# Tuning a nanobody against an ArsR family transcriptional regulator

This site poses a mixed chemical problem: leucines sit among acidic, basic and polar side chains, so a binder has to cover nonpolar surface without burying polar groups that lack partners. The target is an ArsR family transcriptional regulator from Thermodesulfobacteriota, possibly just one domain of it, and the binder is a nanobody. Every structure and every effect on binding described here is a computational prediction, not a measurement.

Target sequence: MRAFIRVMKALSDPGRVKILKMLEHKSMCVCEIQSALKLAQPTVSKHLKTLEDAGLVTCRKQGLWVNYHLNETRENPYAAALLENLGDWLGDDPEVRGLLERLPHIRREDICRKS

Starting nanobody: QVQLVESGGGLVQAGGSLRLSCAASGRIFKRYPMGWFRQAPGKEREIVGAISILGDETYYADSVRGRVTISRDYAQNTVYLQMNSLKPEDTAVYYCAAGRVYLLERFEDPSRIKYWGQGTQVTVSS

A model of the two together, with the target as the first chain:
């Protein structure tokens, strides 16, 4: 029961759902997620921690960057099943569509510089 | 019905070049990382390379690194494999593939592949 509830609670936020939908398409660092969602870094970091604790995302370090991606393990069967289905959901949602249309233009070399 | 269709295979001399194409349905093209596998006679099917949904990341097997390039044409829903400096050991059936992975290097695991093309023969003569 606890593993199931943890996944459902992690999904009970529009910002976290948007993060998952973007990560279906590319790995992202915190800076890129901040830019895409127009959220402060502490908010994004908290969202990512909640998603990670639920088994929905994980990260790896590549150089100086911590890159987040959807979790490919099947340790939490509810998280794995949800990620499999999420790809078929919300494709028609106007906010999700708009976010995904902007996603190709979100690049760390353009955004994570001081300007 | 067939959702991935390869073309462009054939006979080529060693040192030559060849460009393979994979036409995909729009739904597959827009939602899945895509790539190429190959299978030589008597060997297991192996990864050649893969490209992310957005085309911003590519992955190549060590055996072909530096000699191949994978690209996407979003207008025609087509993925290309440009192969240069071909060697006789590149002789194989080449398969287009699409699969749901979140780290591109995981594409090398054939169990992650949902859609396979029928294959196109590439033969490199000495």

Numbering runs sequentially along each chain, with no antibody scheme. At the start, the nanobody's CDR1 reaches target D88, its CDR2 lies against target H25, K26, L103 and P104, and its CDR3 covers target R60, H69, L70 and E72. All mutations are in the nanobody. Each mutant is made from and compared with the template, meaning the best design so far.

## D to Y at position 56, Y to S at position 102

D56 in CDR2 only grazes target K26. Y102 in CDR3 rests on target L70 and E72, with a backbone hydrogen bond to E72. Predicted binding is weaker, and the template stays. The model cannot place this mutant reliably. Serine probably leaves the ring's space empty, though the new bulk at 56 could also hurt.

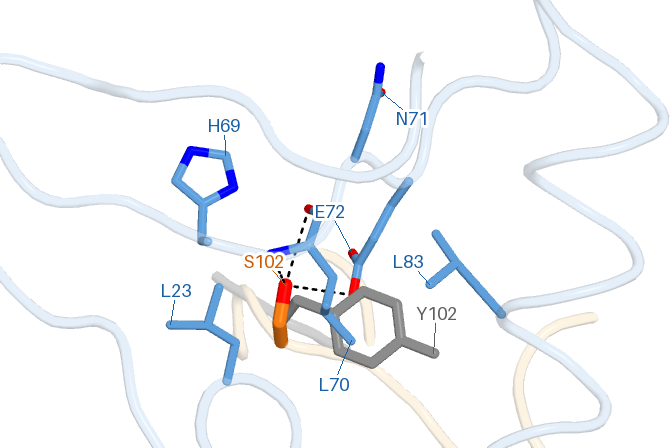
Y to S at position 102 near target L70, E72 and L83, with the old side chain gray, the new one orange and target residues blue. These views use one predicted model apiece and draw its polar contacts as dashes; the description keeps to bonds found in a majority of the models.

## V to K at position 101, Y to F at position 102, L to T at position 103

In CDR3, V101 brushes target E72 and Y102 lies on target L70 and E72. Nanobody L103 contacts target R60 and H69, and its backbone hydrogen-bonds to E72. This mutant is less likely to bind, by the model, and is dropped. With no dependable pose, I cannot separate the added charge, the lost ring hydroxyl and the shorter side chain at 103.

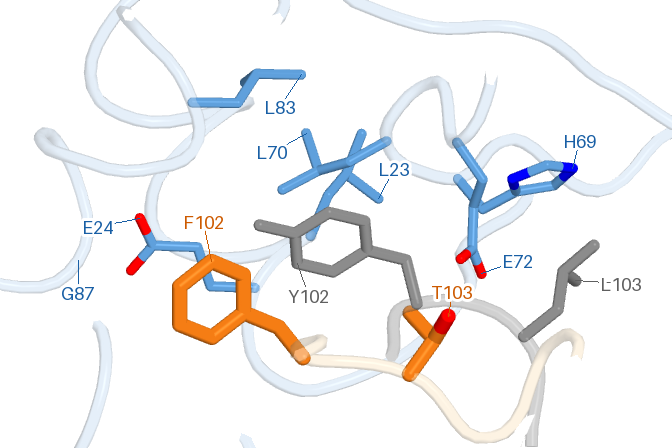
Y to F at position 102 and L to T at position 103, overlaid on the template's pose near target H69, L70 and E72.

## L to E at position 54, R to Y at position 100

L54 in CDR2 nestles against target H25, K26, L103 and P104, while R100 in CDR3 has only marginal contact with target E84 and D88. Predicted affinity falls, so neither mutation is kept. No clear pose emerges. Plausibly, a carboxylate is costly beside leucine and proline, and tyrosine gives up arginine's attraction to the acids.

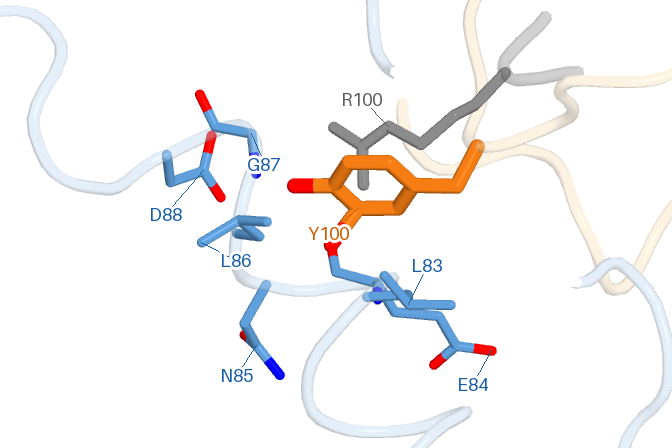
R to Y at position 100 near target E84, G87 and D88.

## R to S at position 31, L to F at position 103, R to K at position 106

R31 in CDR1 forms a salt bridge with target D88. Nanobody L103 sits on target R60 and H69, and R106 in CDR3 leans on target E72. Predicted binding is reduced, leaving the template as it is. The complex is too uncertain to show whether the missing salt bridge, the bulky ring or the lysine is responsible.

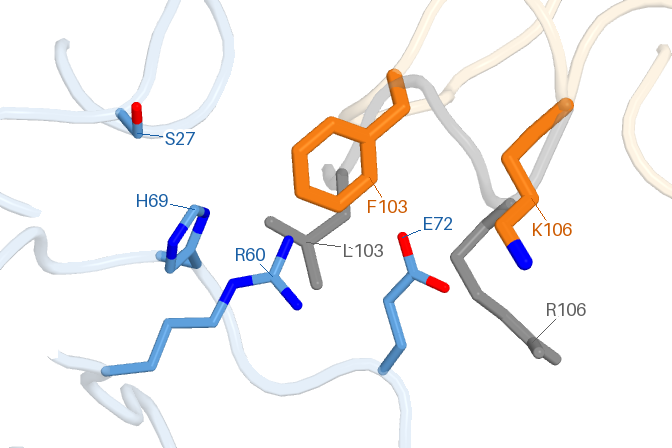
L to F at position 103 and R to K at position 106 near target R60, H69 and E72.

## R to Q at position 31, S to E at position 52, I to Q at position 53

R31 pairs with target D88. In CDR2, S52 has no consistent contact and I53 lies against target H25. Predicted affinity rises, and this mutant becomes the template.

Q31 gives up the salt bridge and only skims target H25 and G87. E52 rests on target K26 and hydrogen-bonds to target S27, including its backbone. Q53 still lies on H25 but now hydrogen-bonds to it and to the backbone of target E24. The backbones of nanobody K30 and L54 also bond to H25, and L54 reaches target L100. This polar network probably outweighs the lost salt bridge, though no one mutation can take the credit.

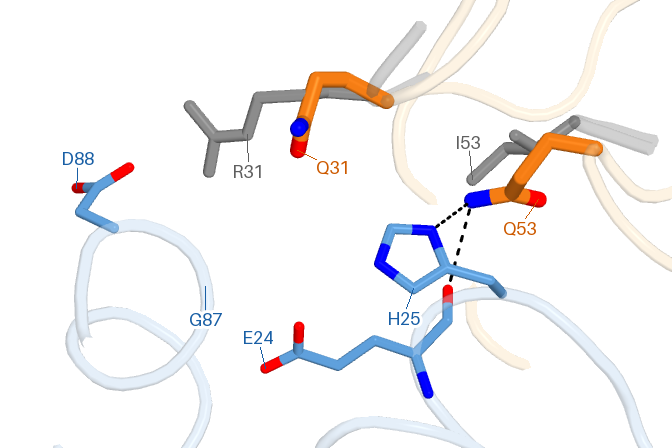
I to Q at position 53 and R to Q at position 31 near target E24, H25, G87 and D88.

## R to K at position 106

R106 leans on target E72. Predicted binding is stronger, and the lysine joins the template. K106 makes the same contact, while nanobody R100 now settles against target G87. The smaller cation may let CDR3 seat better, but the contacts explain little. The lysine alone was probably not what hurt the earlier mutant containing it.

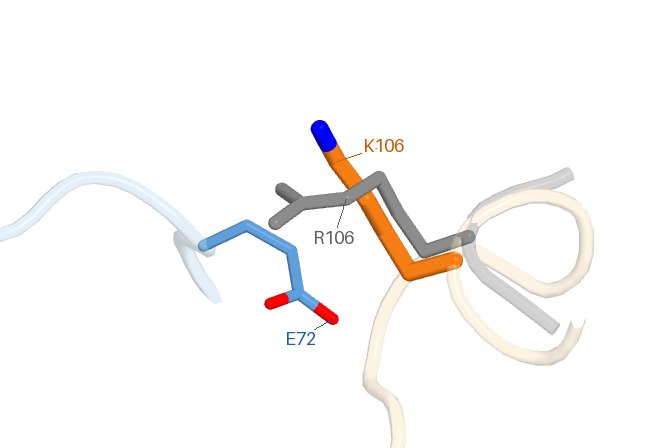
R to K at position 106 beside target E72.

## L to T at position 54, Y to E at position 102, L to I at position 103

L54 touches target H25, L100, L103 and P104. Y102 covers target L70, E72 and L83, and nanobody L103 meets target H69 and E72. Predicted affinity falls sharply, and the mutant is discarded. The model finds no convincing arrangement. Likely problems include reduced nonpolar coverage, a new acid beside target E72, and side chains that branch close to the backbone at 54 and 103.

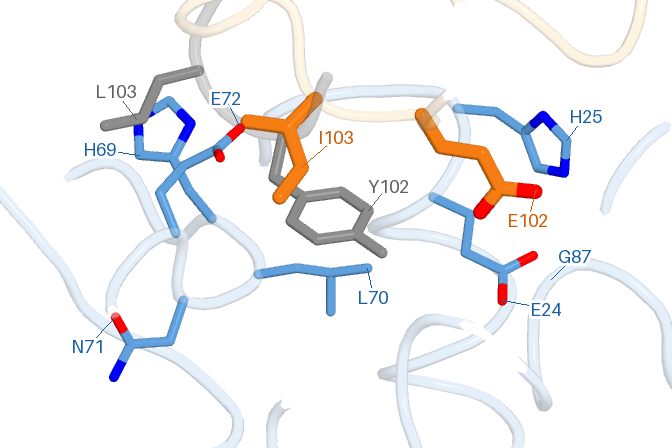
Y to E at position 102 and L to I at position 103, overlaid on the template's pose near target H69, L70 and E72.

## D to S at position 56, E to F at position 57, R to S at position 100

In CDR2, D56 now pairs with target R107, and E57 hydrogen-bonds to target S27. R100 rests on target G87 and forms a salt bridge with D88. By the model, this mutant is far less likely to bind, so the template holds. Its pose is unresolved, but none of the replacements can form a salt bridge and phenylalanine offers no polar group, which could account for the loss.

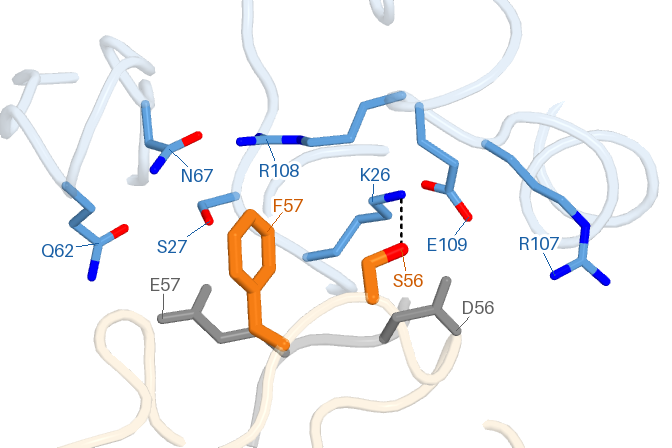
E to F at position 57 and D to S at position 56 near target K26, S27 and R107.

## P to V at position 33, G to V at position 55

P33 in CDR1 makes no lasting contact, and G55 in CDR2 just brushes target H25 and K26. Predicted binding is greatly improved, and both valines go into the template.

V55 fits against target K26 and L103, while V33 stays off the target. Nanobody E52 moves from K26 and the S27 backbone to target H25, resting on it and hydrogen-bonding to it. Q53 loses its bond to target E24, and R100 gains contact with target E84. Filling the space beside the nonpolar patch is the obvious explanation, but replacing proline may also help by changing the loop's shape.

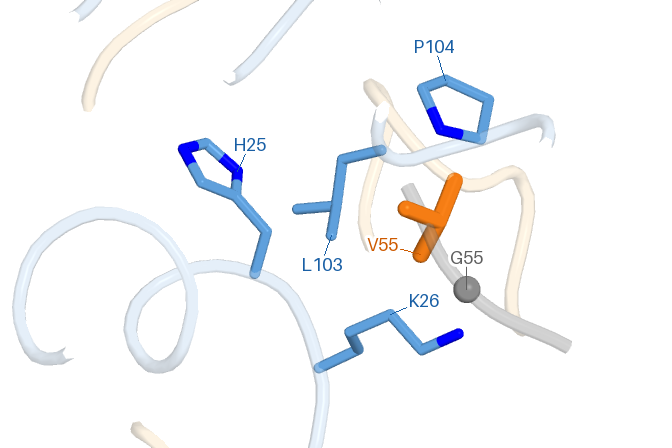
G to V at position 55 near target H25, K26, L103 and P104.

## E to I at position 52

E52 lies against target H25 and hydrogen-bonds to it. Predicted binding is much weaker, so glutamate stays. No trustworthy pose remains. Isoleucine cannot accept a hydrogen bond, which suggests that nonpolar contact is no substitute for a polar partner to the histidine.

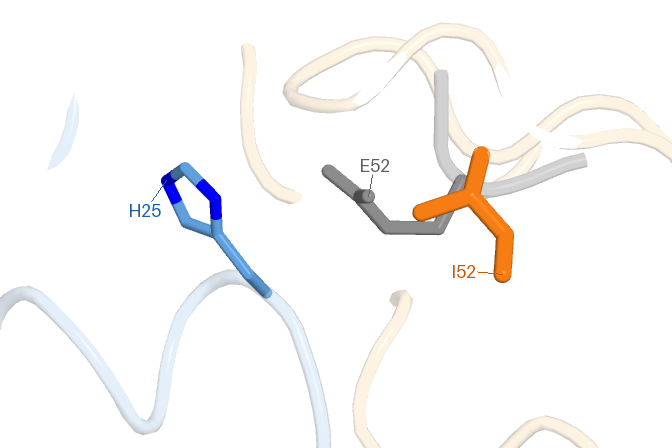
E to I at position 52 beside target H25.

## Y to L at position 32

Y32 in CDR1 makes only glancing contact with target D88. Predicted affinity falls, and tyrosine is retained. L32 has no steady contact, although nanobody K114 gains a salt bridge with target E84. These contacts do not explain the drop well; the ring may help support the neighboring loops.

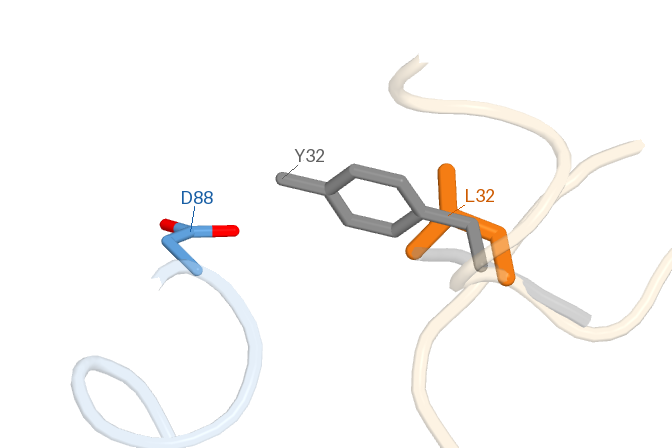
Y to L at position 32 near target D88.

## L to G at position 54

L54 sits against target H25, L100 and P104. The mutant is much less likely to bind, by the model, and is set aside. Its placement is uncertain. Glycine presumably leaves the nonpolar patch uncovered and loosens CDR2, consistent with the losses in the mutants carrying glutamate or threonine here.

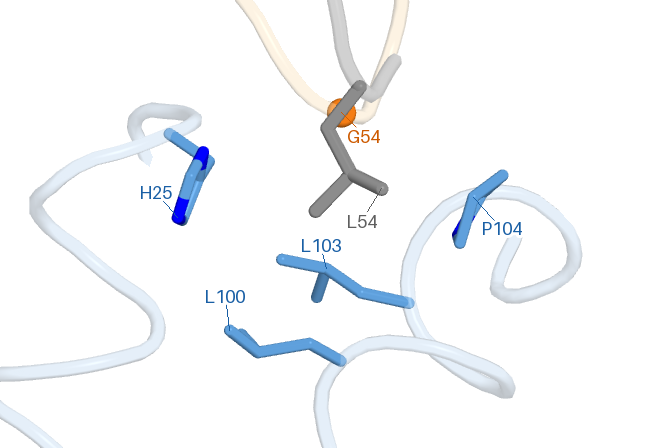
L to G at position 54, overlaid on the template's pose near target H25, L100, L103 and P104.

## L to F at position 103, R to K at position 112

Nanobody L103 contacts target R60, H69 and E72, and R112 in CDR3 forms a salt bridge with E72. Predicted binding is strongly reduced, and the template is unchanged. There is no reliable complex to inspect. Phenylalanine may crowd its neighbors, or lysine may fail to reproduce arginine's reach and geometry.

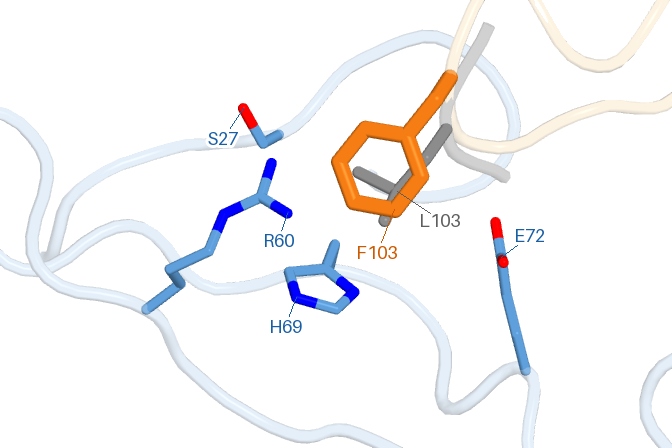
L to F at position 103 near target R60, H69 and E72.

## Q to N at position 31, Y to N at position 102

Q31 lightly touches target G87 and D88, while Y102 spans target L70, E72 and L83. Predicted affinity drops steeply, so both mutations are left behind. The model settles on no pose. I suspect position 102, where a small amide would cover the leucines poorly, but this mutant does not isolate it.

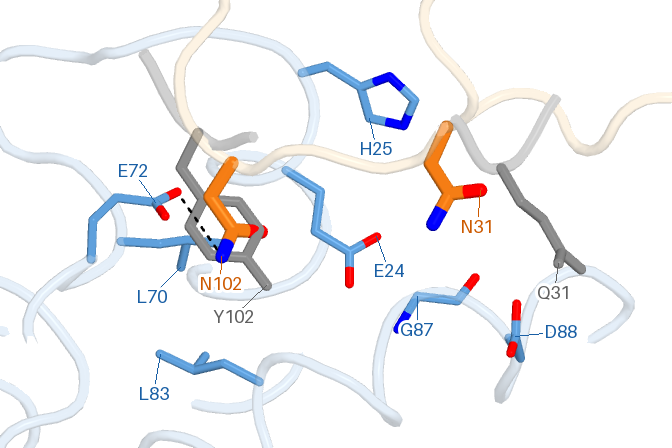
Y to N at position 102 and Q to N at position 31 near target L70, E72, L83 and D88.

## E to Q at position 52, R to Y at position 100, L to F at position 103

E52 bonds to target H25. R100 rests on target E84 and G87, forms salt bridges with E84 and D88, and hydrogen-bonds to the E84 backbone. Nanobody L103 lies on target R60, H69 and E72. Predicted binding is far weaker, and the template stands. No credible pose is found. Losing arginine's network is a likely cause, though neutralizing 52 or enlarging 103 could contribute.

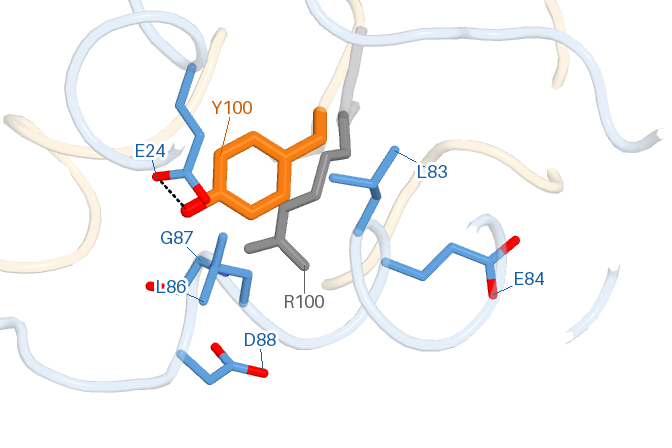
R to Y at position 100 near target E84, G87 and D88.

## Y to R at position 102

Y102 covers target L70, E72 and L83, with its backbone bonded to E72. Predicted affinity falls substantially, so tyrosine stays. R102 keeps those contacts and adds a salt bridge with target E84. However, nanobody R100 loses its salt bridge and packing with E84, and K106 loses contact with target E72. The new arginine seems to take over an existing pairing instead of adding one, and it may suit the leucines less well than a ring does.

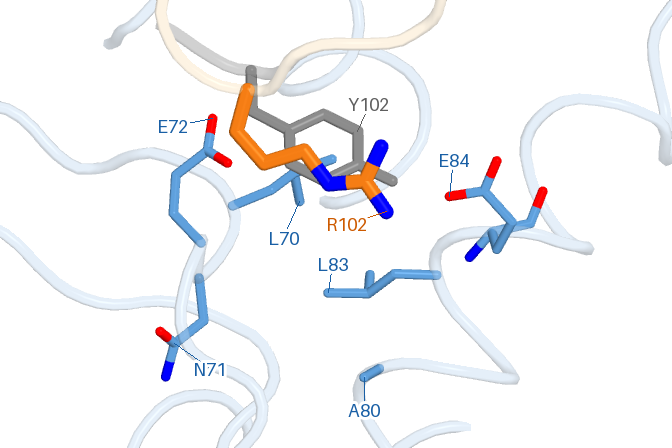
Y to R at position 102 near target L70, E72, L83 and E84.

## The final design

The best design carries R to Q at position 31, P to V at position 33, S to E at position 52, I to Q at position 53, G to V at position 55 and R to K at position 106. Its predicted binding is much stronger than the starting nanobody's, and its interface is modelled with confidence.

Final nanobody: QVQLVESGGGLVQAGGSLRLSCAASGRIFKQYVMGWFRQAPGKEREIVGAIEQLVDETYYADSVRGRVTISRDYAQNTVYLQMNSLKPEDTAVYYCAAGRVYLLEKFEDPSRIKYWGQGTQVTVSS

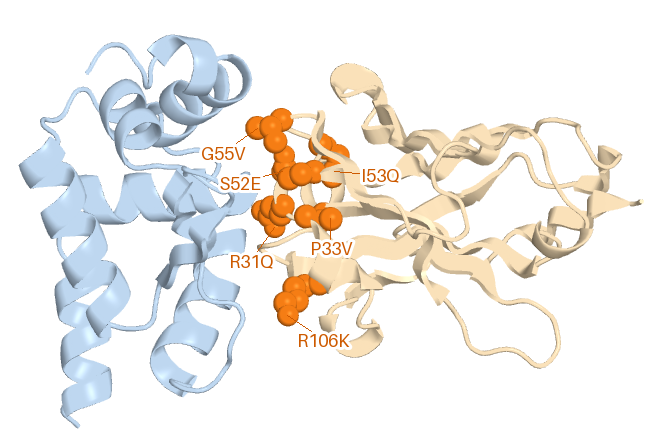
The final complex, with the target pale blue, the nanobody pale orange and side chains that differ from the start as orange spheres.

## What this target wants

In CDR2, the predictions favor a hydrogen-bond acceptor, E52, facing target H25, and aliphatic side chains, L54 and V55, over the patch formed by target K26, L100, L103 and P104.

In CDR3, they favor cations facing the acids: R100 at target E84 and D88, and K106 and R112 at target E72. Nanobody E105 supplies the opposite charge for target R60, though it was never varied. Y102 covers target L70 and L83, nanobody L103 fits against target R60 and H69, and both bond to E72 through their backbones. The cases for R100, nanobody L103 and R112 rest on contacts and on mutants with several changes.

The predictions argue against removing the side chain at 54, making 52 nonpolar, or replacing the tyrosines at 32 and 102. They also caution against chasing salt bridges: a new one can accompany weaker predicted binding, especially when it competes for a partner already in use.